Designing a minibinder against odorant binding protein 12 from Tenebrionidae

Target sequence: MKLLITLATLVVATYAIDKEFVQELRQKLRSHVEACAKEVNAGPDDVSAIFAHKLPATHEGKCIFFCMHKLYNAQNEDGSLNMAGALANLELIKDMDPDVYTKVSTSFKNCESAPFDSDPCLYAANLVTCIVKEGRAVGLDEVLVE

Starting binder: MRREARVEEIRERYKRIFRTLLAEIREAREDDDDDDDDLRIYMLFMDIMAFLSEAREELEEVEKEEEEE

A model of the two together, with the target as the first chain:
Amino acid sequence: MKLLITLATLVVATYAIDKEFVQELRQKLRSHVEACAKEVNAGPDDVSAIFAHKLPATHEGKCIFFCMHKLYNAQNEDGSLNMAGALANLELIKDMDPDVYTKVSTSFKNCESAPFDSDPCLYAANLVTCIVKEGRAVGLDEVLVE
Amino acid sequence: MRREARVEEIRERYKRIFRTLLAEIREAREDDDDDDDDLRIYMLFMDIMAFLSEAREELEEVEKEEEEE
């Protein structure tokens, strides 16, 4: 009885620590969106749209995605897609969750054919739209549902 | 202590954290949104990219410190 209670207490404490780490990580992502918005002079309506899971209508709002994609090494400074960099980043999750790895990497690969635009902000928005479409096709919406 | 063993311990911790990240995303999920402009799948990608950025930074720091092992 004591051993089972002690093990349960340790599991709960570990889970609480992991939840705090995840919450801080997601808050850091949100602060990057806000920092990108300031950098590209996007307004609060554009930021609110992104956090409400909607594509911003303005050019400045689309530039937030270009800023974010550069930050995470998915687009180069010239706006071109950095497919090799994006795929290399994903290798770490291959042994953590092979199913998610396969779905995410397939989505990235398929979006190499996303509609190109010489405006890197418009291209970034096209990549976002492509990722949503290709992610649904490979079943990433099931990761969201359980 | 070998670099491989320390790296493996960090990888196992991040594997546990990754499972927690996915669970948090599922718990925060609202009702479905039929709008084609729904970016929830894209935000999942960005959550994963932020996770990978942190995991890589920590692993790179260990490799710099343990380069001669």
């Amino acid at each position: 009885m004591k051993l089972l209670i002690t093990l349960a207490t340790l599991v709960v404490a570990t889970y609480a620590i992991d939840k705090e780490f995840v919450q801080e990580l997601r808050q850091k992502l949100r602060s990057h969106v806000e920092a990108c918005a300031k950098e590209v002079n996007a307004g609060p309506d554009d930021v609110s749209a992104i956090f409400a899971h909607k594509l911003p209508a303005t050019h400045e709002g689309k530039c937030i995605f270009f800023c974010m994609h550069k930050l995470y090494n998915a687009q180069n400074e010239d706006g071109s897609l950095n497919m090799a960099g994006a795929l290399a980043n994903l290798e770490l999750i291959k042994d953590m969750d092979p199913d998610v790895y396969t779905k995410v990497s397939t989505s990235f690969k398929n979006c190499e054919s996303a509609p190109f635009d010489s405006d890197p902000c418009l291209y970034a928005a096209n990549l976002v739209t492509c990722i949503v479409k290709e992610g649904r096709a490979v079943g990433l919406d099931e990761v969201l549902v359980e | 202590m070998r670099r491989e063993a320390r790296v493996e311990e960090i990888r196992e911790r991040y594997k546990r954290i990754f499972r927690t990240l996915l669970a948090e995303i599922r718990e925060a999920r609202e009702d479905d949104d039929d709008d084609d402009d729904d970016l929830r799948i894209y935000m999942l990608f960005m959550d994963i990219m932020a996770f990978l950025s942190e995991a890589r930074e920590e692993l790179e720091e260990v490799e710099k410190e343990e380069e001669e092992e």

All structures and binding effects here were predicted from computer models of the interface, and none was measured.

Trial 1. I17V/Y42F/M49N/A55I changed the binder's Ile17, which lay against target Phe21; Tyr42, which touched Phe65 and Val128 and hydrogen-bonded to His69; Met49, beside Tyr72 and Phe108; and Ala55, which grazed Leu92. The variant came out behind the starting design in the prediction and was dropped. Val17 kept its partner and Ile55 made only faint contact. Phe42 added target His53 and Val132 but could not bond to His69, while Asn49 lost Phe108. Either loss may have mattered.

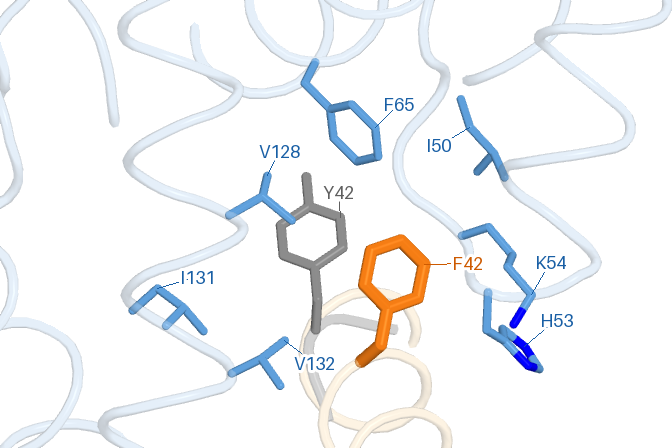
Y42F near target His53, Phe65, Val128 and Val132, with the old side chain gray, the new one orange and target residues blue. The close-ups each come from a single predicted structure, whose polar contacts are dashed; the text counts only contacts that most of the models share.

Trial 2. In L21R/L22M/E24I/A50K, the binder's Leu21 had touched target Val22 and Arg26, Leu22 had made only glancing contacts, Glu24 had paired with Lys19, and Ala50 had faced Leu25, Leu29 and Tyr72. The prediction put this set far behind. Arg21 kept only Val22, Ile24 gave up the salt bridge, and Lys50 left the hydrophobic patch for target Lys28 and His32. Adding positive charges near the target's own basic residues was a plausible cause.

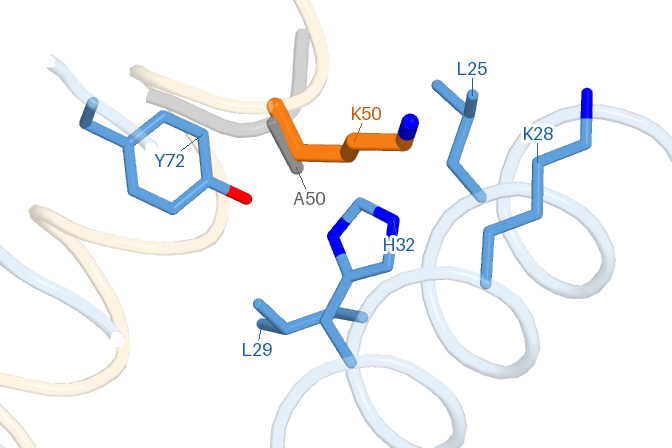
A50K with target Leu25, Lys28, Leu29, His32 and Tyr72.

Trial 3. A50F alone enlarged the binder's alanine facing target Leu25, Leu29 and Tyr72. It came out behind in the prediction. The ring reached Lys28 and His32 but lost Leu29, while binder Met49 parted from Tyr72 and Ile41 from Val132 and Leu140. In this background, the added bulk may have shifted the second helix.

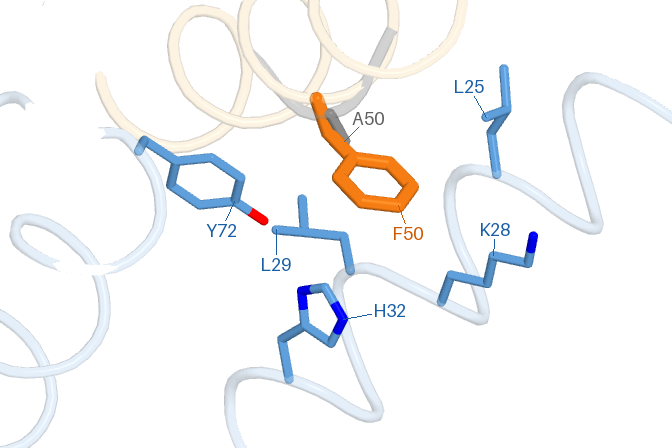
A50F with target Leu25, Lys28, Leu29, His32 and Tyr72.

Trial 4. L39F replaced the binder's loop leucine, which touched target His53, Lys54 and Val128 and shared a backbone hydrogen bond with His53. The prediction was about level, so the starting design stayed. Phe39 also reached Ile50, Leu55 and Phe65, but the backbone bond disappeared, perhaps offsetting the extra packing.

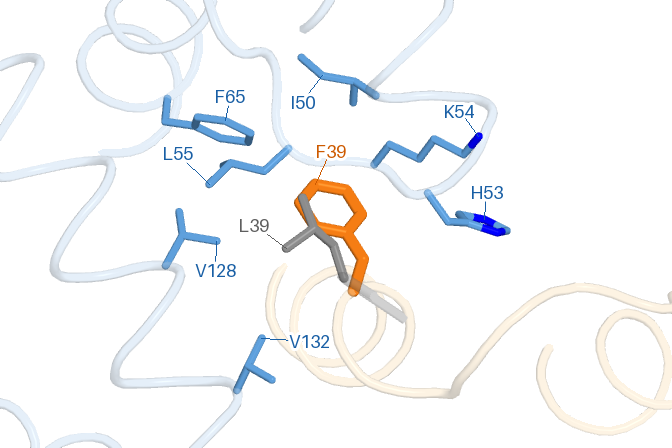
L39F with target Ile50, His53, Lys54, Leu55, Phe65 and Val128.

Trial 5. I48A shortened a second-helix residue of the binder that only brushed target Ile93, Val100 and Val104. In the prediction, it fell behind. Ala48 had no lasting target contact, and contacts along the binder's first helix rearranged. The isoleucine probably filled hydrophobic space or braced the helices despite its light touch.

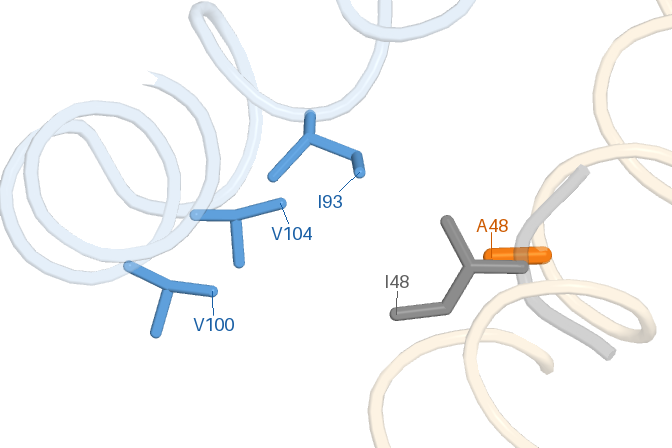
I48A with target Ile93, Val100 and Val104.

Trial 6. R11Y/L22I/D36H/L52F altered three binder residues with marginal contacts, along with Leu52, which sat among target Asn89, Leu90, Leu92 and Ile93. This variant came out behind in the prediction. Tyr11 gained Met96, and Ile22 and His36 remained marginal. Phe52 lost Leu90 and Ile93, suggesting that the ring fitted poorly, though its effect was not isolated.

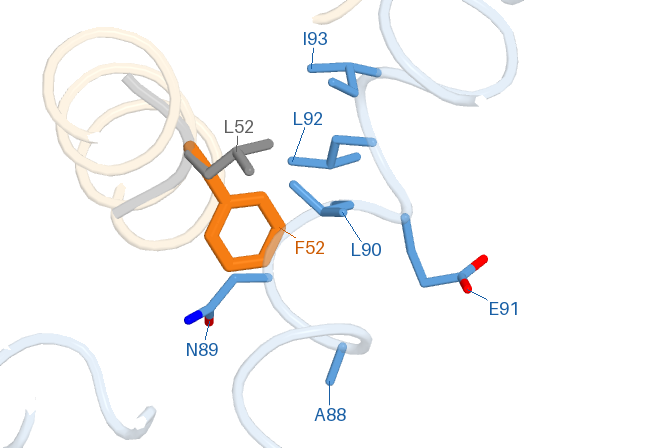
L52F with target Asn89, Leu90, Leu92 and Ile93.

Trial 7. L22N/M49L/A55I/L59E changed the binder's lightly engaged Leu22 and Ala55, Met49 beside target Tyr72 and Phe108, and Leu59 against Leu92. The result was far behind in the prediction. Asn22 bonded to the backbone of target Val143 and Ile55 met Leu92, but Leu49 traded Phe108 for Asn89 and Glu59 lost contact. The binder's first helix also shifted. Replacing leucines with polar residues may have cost more than the new contacts returned.

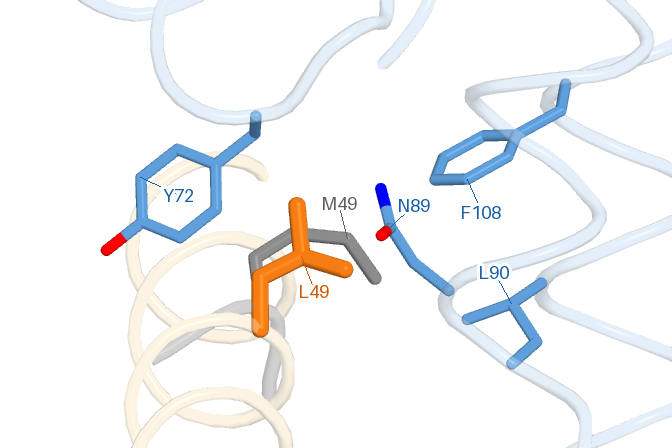
M49L with target Tyr72, Asn89, Leu90 and Phe108.

Trial 8. Before R16K/E27D/R40Q/F51L, the binder's Arg16 formed a salt bridge with target Asp18, Glu27 grazed Tyr15, Arg40 touched His53, and Phe51 spanned Leu25, Ile93 and Met96. The mutations left the design behind in the prediction. Gln40 added Leu144, but Asp27 lost contact, Lys16 scarcely reached Asp18, and Leu51 retained only Leu25. The shorter side chains at 16 and 51 were the likeliest liabilities.

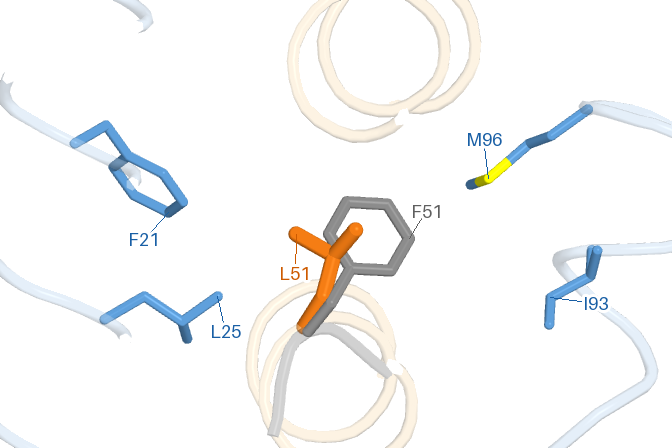
F51L with target Phe21, Leu25, Ile93 and Met96.

Trial 9. L59V trimmed the binder leucine that rested on target Leu92. The prediction placed it behind the starting design. Val59 no longer met the target, and binder Phe51 lost Ile93. Valine was probably too short, and its branching also suits a helix less well.

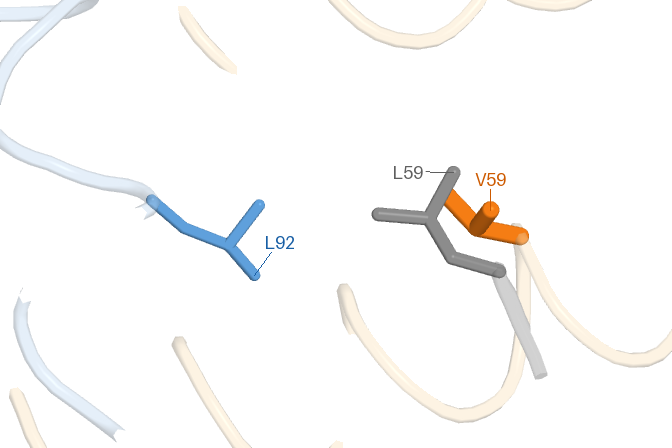
L59V with target Leu92.

Trial 10. K15R/R40Y/D47N/L52A changed binder residues that touched target Met96 (Lys15), touched His53 (Arg40), formed a salt bridge with Arg26 (Asp47), and sat among Asn89, Leu90, Leu92 and Ile93 (Leu52). It came out roughly even in the prediction and was not kept. Arg15 retained Met96, Tyr40 moved to Leu144, Asn47 exchanged the salt bridge for contact with Leu29, and Ala52 kept only Ile93. Either the lost contacts mattered little or gains elsewhere balanced them.

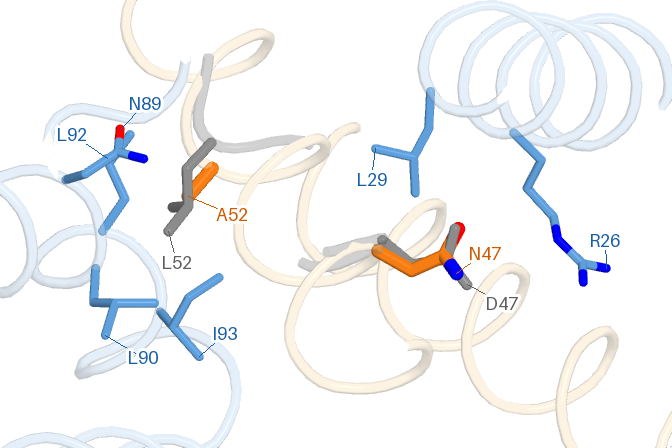
L52A and D47N with target Arg26, Leu29, Asn89, Leu90, Leu92 and Ile93.

Trial 11. F18M replaced a ring on the binder's first helix that contacted target Ile93, Met96, Asp97 and Val100. This came out behind in the prediction. Met18 held only Ile93, and binder Leu21 lost Val22 and Arg26. A flexible chain apparently could not cover this patch as the broad ring had.

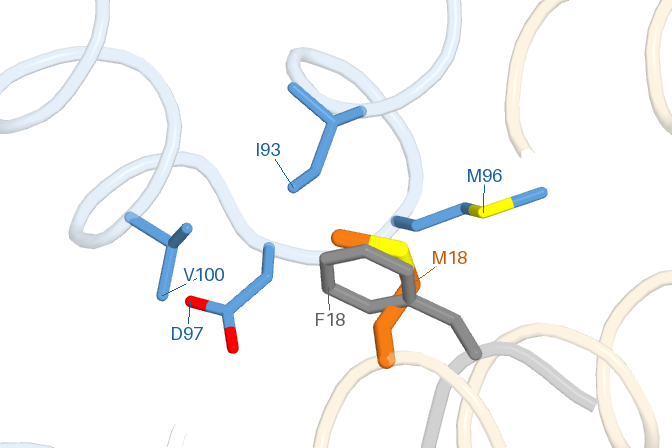
F18M with target Ile93, Met96, Asp97 and Val100.

Trial 12. R19P replaced an arginine in the binder's first helix that had no stable target contact. It came out ahead in the prediction and became the best design so far. Pro19 did not engage the target either, but binder Ile17 gained Asp18, Leu22 gained Val143 and Glu24 bonded to Gln23, while some other contacts lapsed. Proline can bend a helix and may have repositioned this one, but the contacts did not clearly explain the gain.

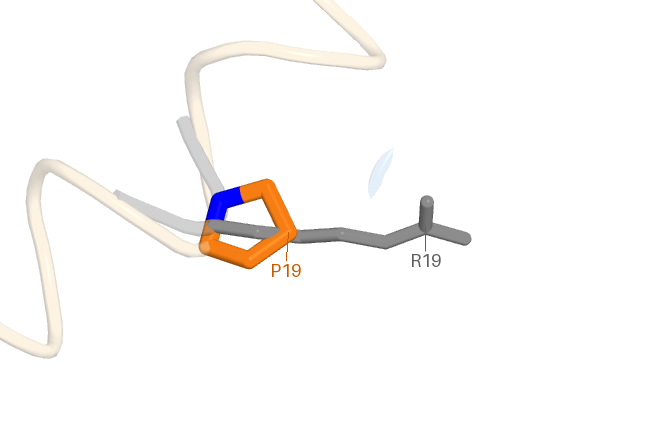
R19P, with no target residue close enough to be drawn.

Trial 13. K15R/R40F/A50F/A55L was made on the Pro19 binder, where Lys15 touched target Met96, Arg40 touched His53, Ala50 faced Leu29 and Tyr72, and Ala55 grazed Leu92. The prediction put it ahead, and all four mutations were carried forward. Arg15 added a salt bridge to Asp95, Phe40 met Leu144, Phe50 lay among Lys28, Leu29, His32 and Leu71, and Leu55 rested on Leu92. Greater hydrophobic coverage probably helped, but no single mutation could be credited. A50F had fallen behind alone in trial 3, so either its surroundings now suited it or the other mutations outweighed its cost.

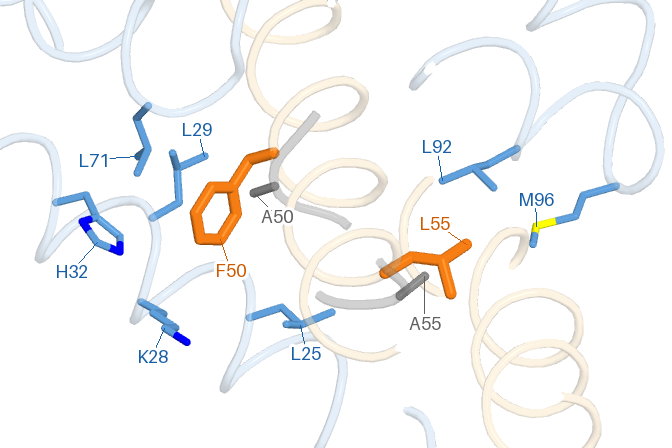
A50F and A55L with target Lys28, Leu29, His32, Leu71 and Leu92.

Trial 14. R15M replaced the binder's new arginine, which paired with target Asp95 and touched Met96. It finished level with the best design so far in the prediction, and Arg15 stayed. Met15 kept Met96 without the salt bridge, suggesting that the charge pair contributed little.

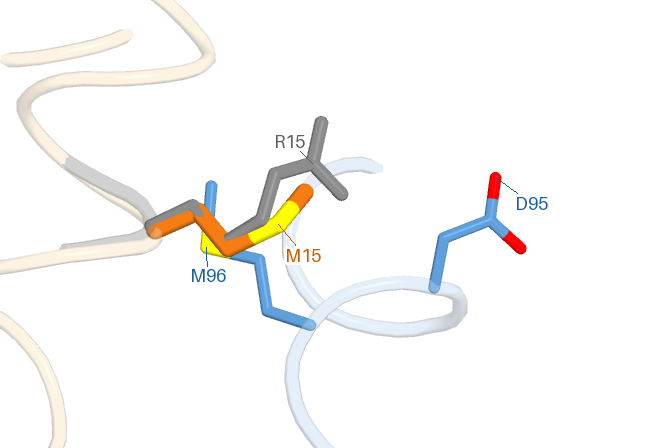
R15M with target Asp95 and Met96.

Trial 15. F18Q/D37V/Y42F/L55F changed the binder's Phe18, against target Ile93, Asp97 and Val100; Asp37, hydrogen-bonded to His53; Tyr42, now bonded to both His69 and Tyr72; and Leu55, on Leu92. The variant came out far behind in the prediction. It could not be placed reliably on the target, so its contacts were unknown. Losing the ring at 18 together with the hydrogen-bonding groups at 37 and 42 was a possible explanation.

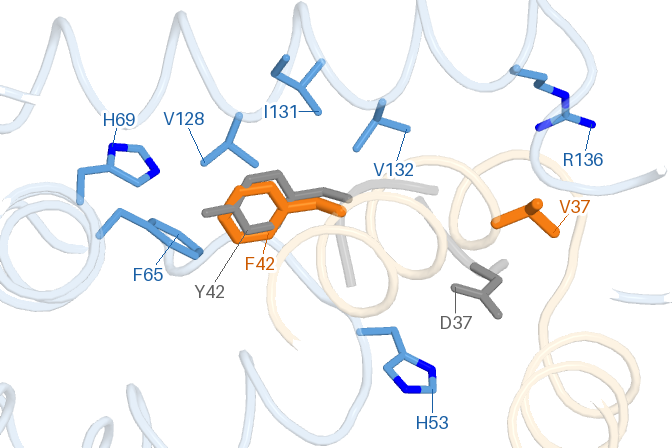
Y42F and D37V with target His53, Phe65, His69 and Val128.

Trial 16. With A28M/D37E/L44N/F45L, the binder gave up Ala28, near target Arg26; Asp37, bonded to His53; Leu44, against Leu140 and Leu144; and Phe45, among Val104, Phe108 and Ile131. The prediction left it far behind. Met28, Glu37 and Asn44 only skimmed the target, and Leu45 kept Val104 and gained Leu140 but lost Phe108 and Ile131. A polar residue and a smaller one probably filled this hydrophobic region poorly, and the lost hydrogen bond at 37 may have added to the cost.

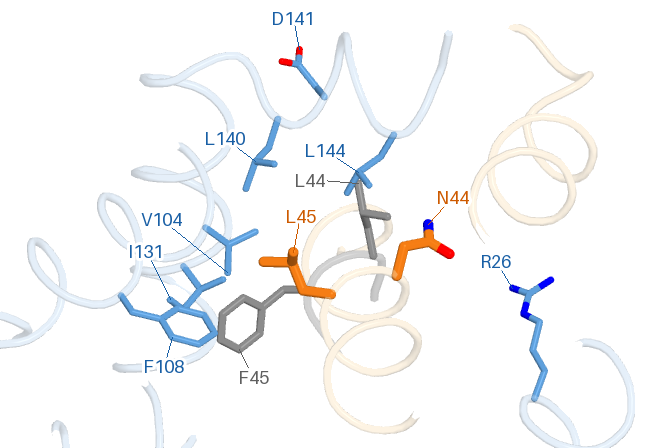
F45L and L44N with target Val104, Phe108, Ile131, Leu140 and Leu144.

Trial 17. R3L/L39M/D47N/L52A changed the binder's Arg3, away from the interface; Leu39, against target His53, Lys54, Leu55 and Val128; Asp47, paired with Arg26; and Leu52, among Leu90, Leu92 and Ile93. It came out about even in the prediction and was set aside. Leu3 stayed clear of the target, Met39 kept the packing without the backbone bond to His53, Asn47 lost the salt bridge, and Ala52 touched only Asn89. Binder Glu24 took over the pairing with Arg26, possibly compensating. As in trial 10, positions 47 and 52 seemed forgiving.

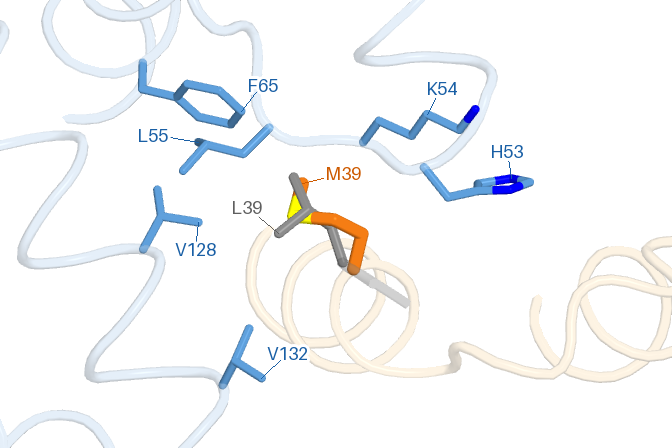
L39M with target His53, Lys54, Leu55 and Val128.

Trial 18. Y42A removed the binder ring that lay against target Phe65, Val128 and Ile131 and hydrogen-bonded to His69 and Tyr72. The design dropped behind in the prediction. Ala42 only brushed Val128 and Val132, and the binder's loop lost bonds from Asp36 to Lys54 and from Asp37 to His53. The tyrosine probably both filled the pocket and steadied the neighboring loop.

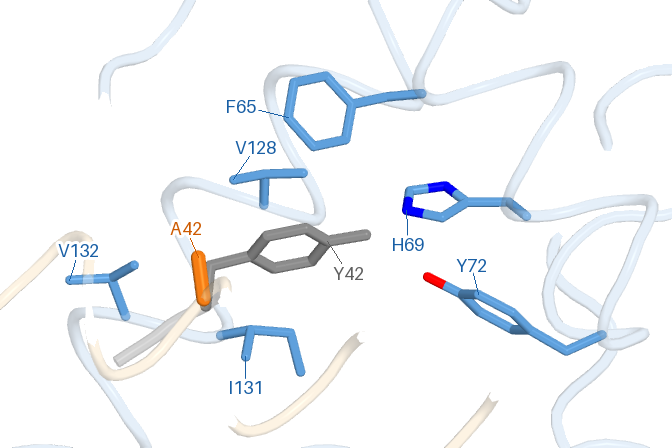
Y42A with target Phe65, His69, Tyr72, Val128 and Ile131.

Trial 19. A28P/D38P/F40Y/R56Y replaced the binder's Ala28, near target Arg26; Asp38, with a backbone bond to His53 and a salt bridge to Lys54; Phe40, on Leu144; and Arg56, bonded to Asn89. This set came out behind in the prediction. Tyr40 kept Leu144, but Pro28 made no contact and Tyr56 merely grazed Asn89. Pro38, lacking both a backbone NH and a charge, still touched Lys54 but lost both polar links. These polar losses probably contributed.

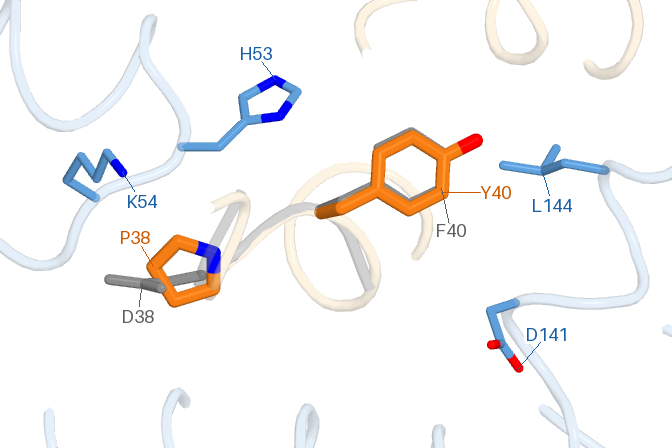
D38P and F40Y with target His53, Lys54 and Leu144.

The best design overall came from trial 13. It carried K15R/R19P/R40F/A50F/A55L and came out ahead of the start in the prediction, with a confidently modelled interface.

Final binder: MRREARVEEIRERYRRIFPTLLAEIREAREDDDDDDDDLFIYMLFMDIMFFLSELREELEEVEKEEEEE

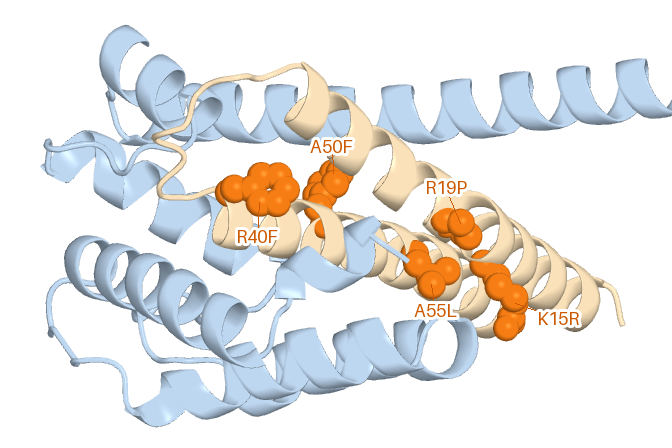
The whole final complex, with the target pale blue, the binder pale orange and side chains that differ from the start as orange spheres.

For this target, the predictions favored well-filled hydrophobic pockets edged by polar contacts. Single mutations gave the clearest support for binder Tyr42 in the pocket by target Phe65, Val128 and Ile131, the Phe18 ring over Ile93 and Val100, a bulky aliphatic residue at 48, and leucine's reach at 59. Combined mutations suggested keeping binder Leu44, Phe45, Met49 and Phe51, the hydroxyl of Tyr42, and the loop aspartates facing target His53 and Lys54.

The predictions also favored proline at binder position 19, for an uncertain reason, and a combination that placed larger hydrophobic residues at 40, 50 and 55, although Phe50 alone was unfavorable in the starting design. Positions 15 and 39 accepted other long or bulky side chains, and D47N and L52A were tolerated together. The changes to avoid, according to the predictions, were shrinking the hydrophobic anchors and, less certainly, making them polar, stripping the loop of its hydrogen bonds, or adding positive charge near target Arg26 and Lys28.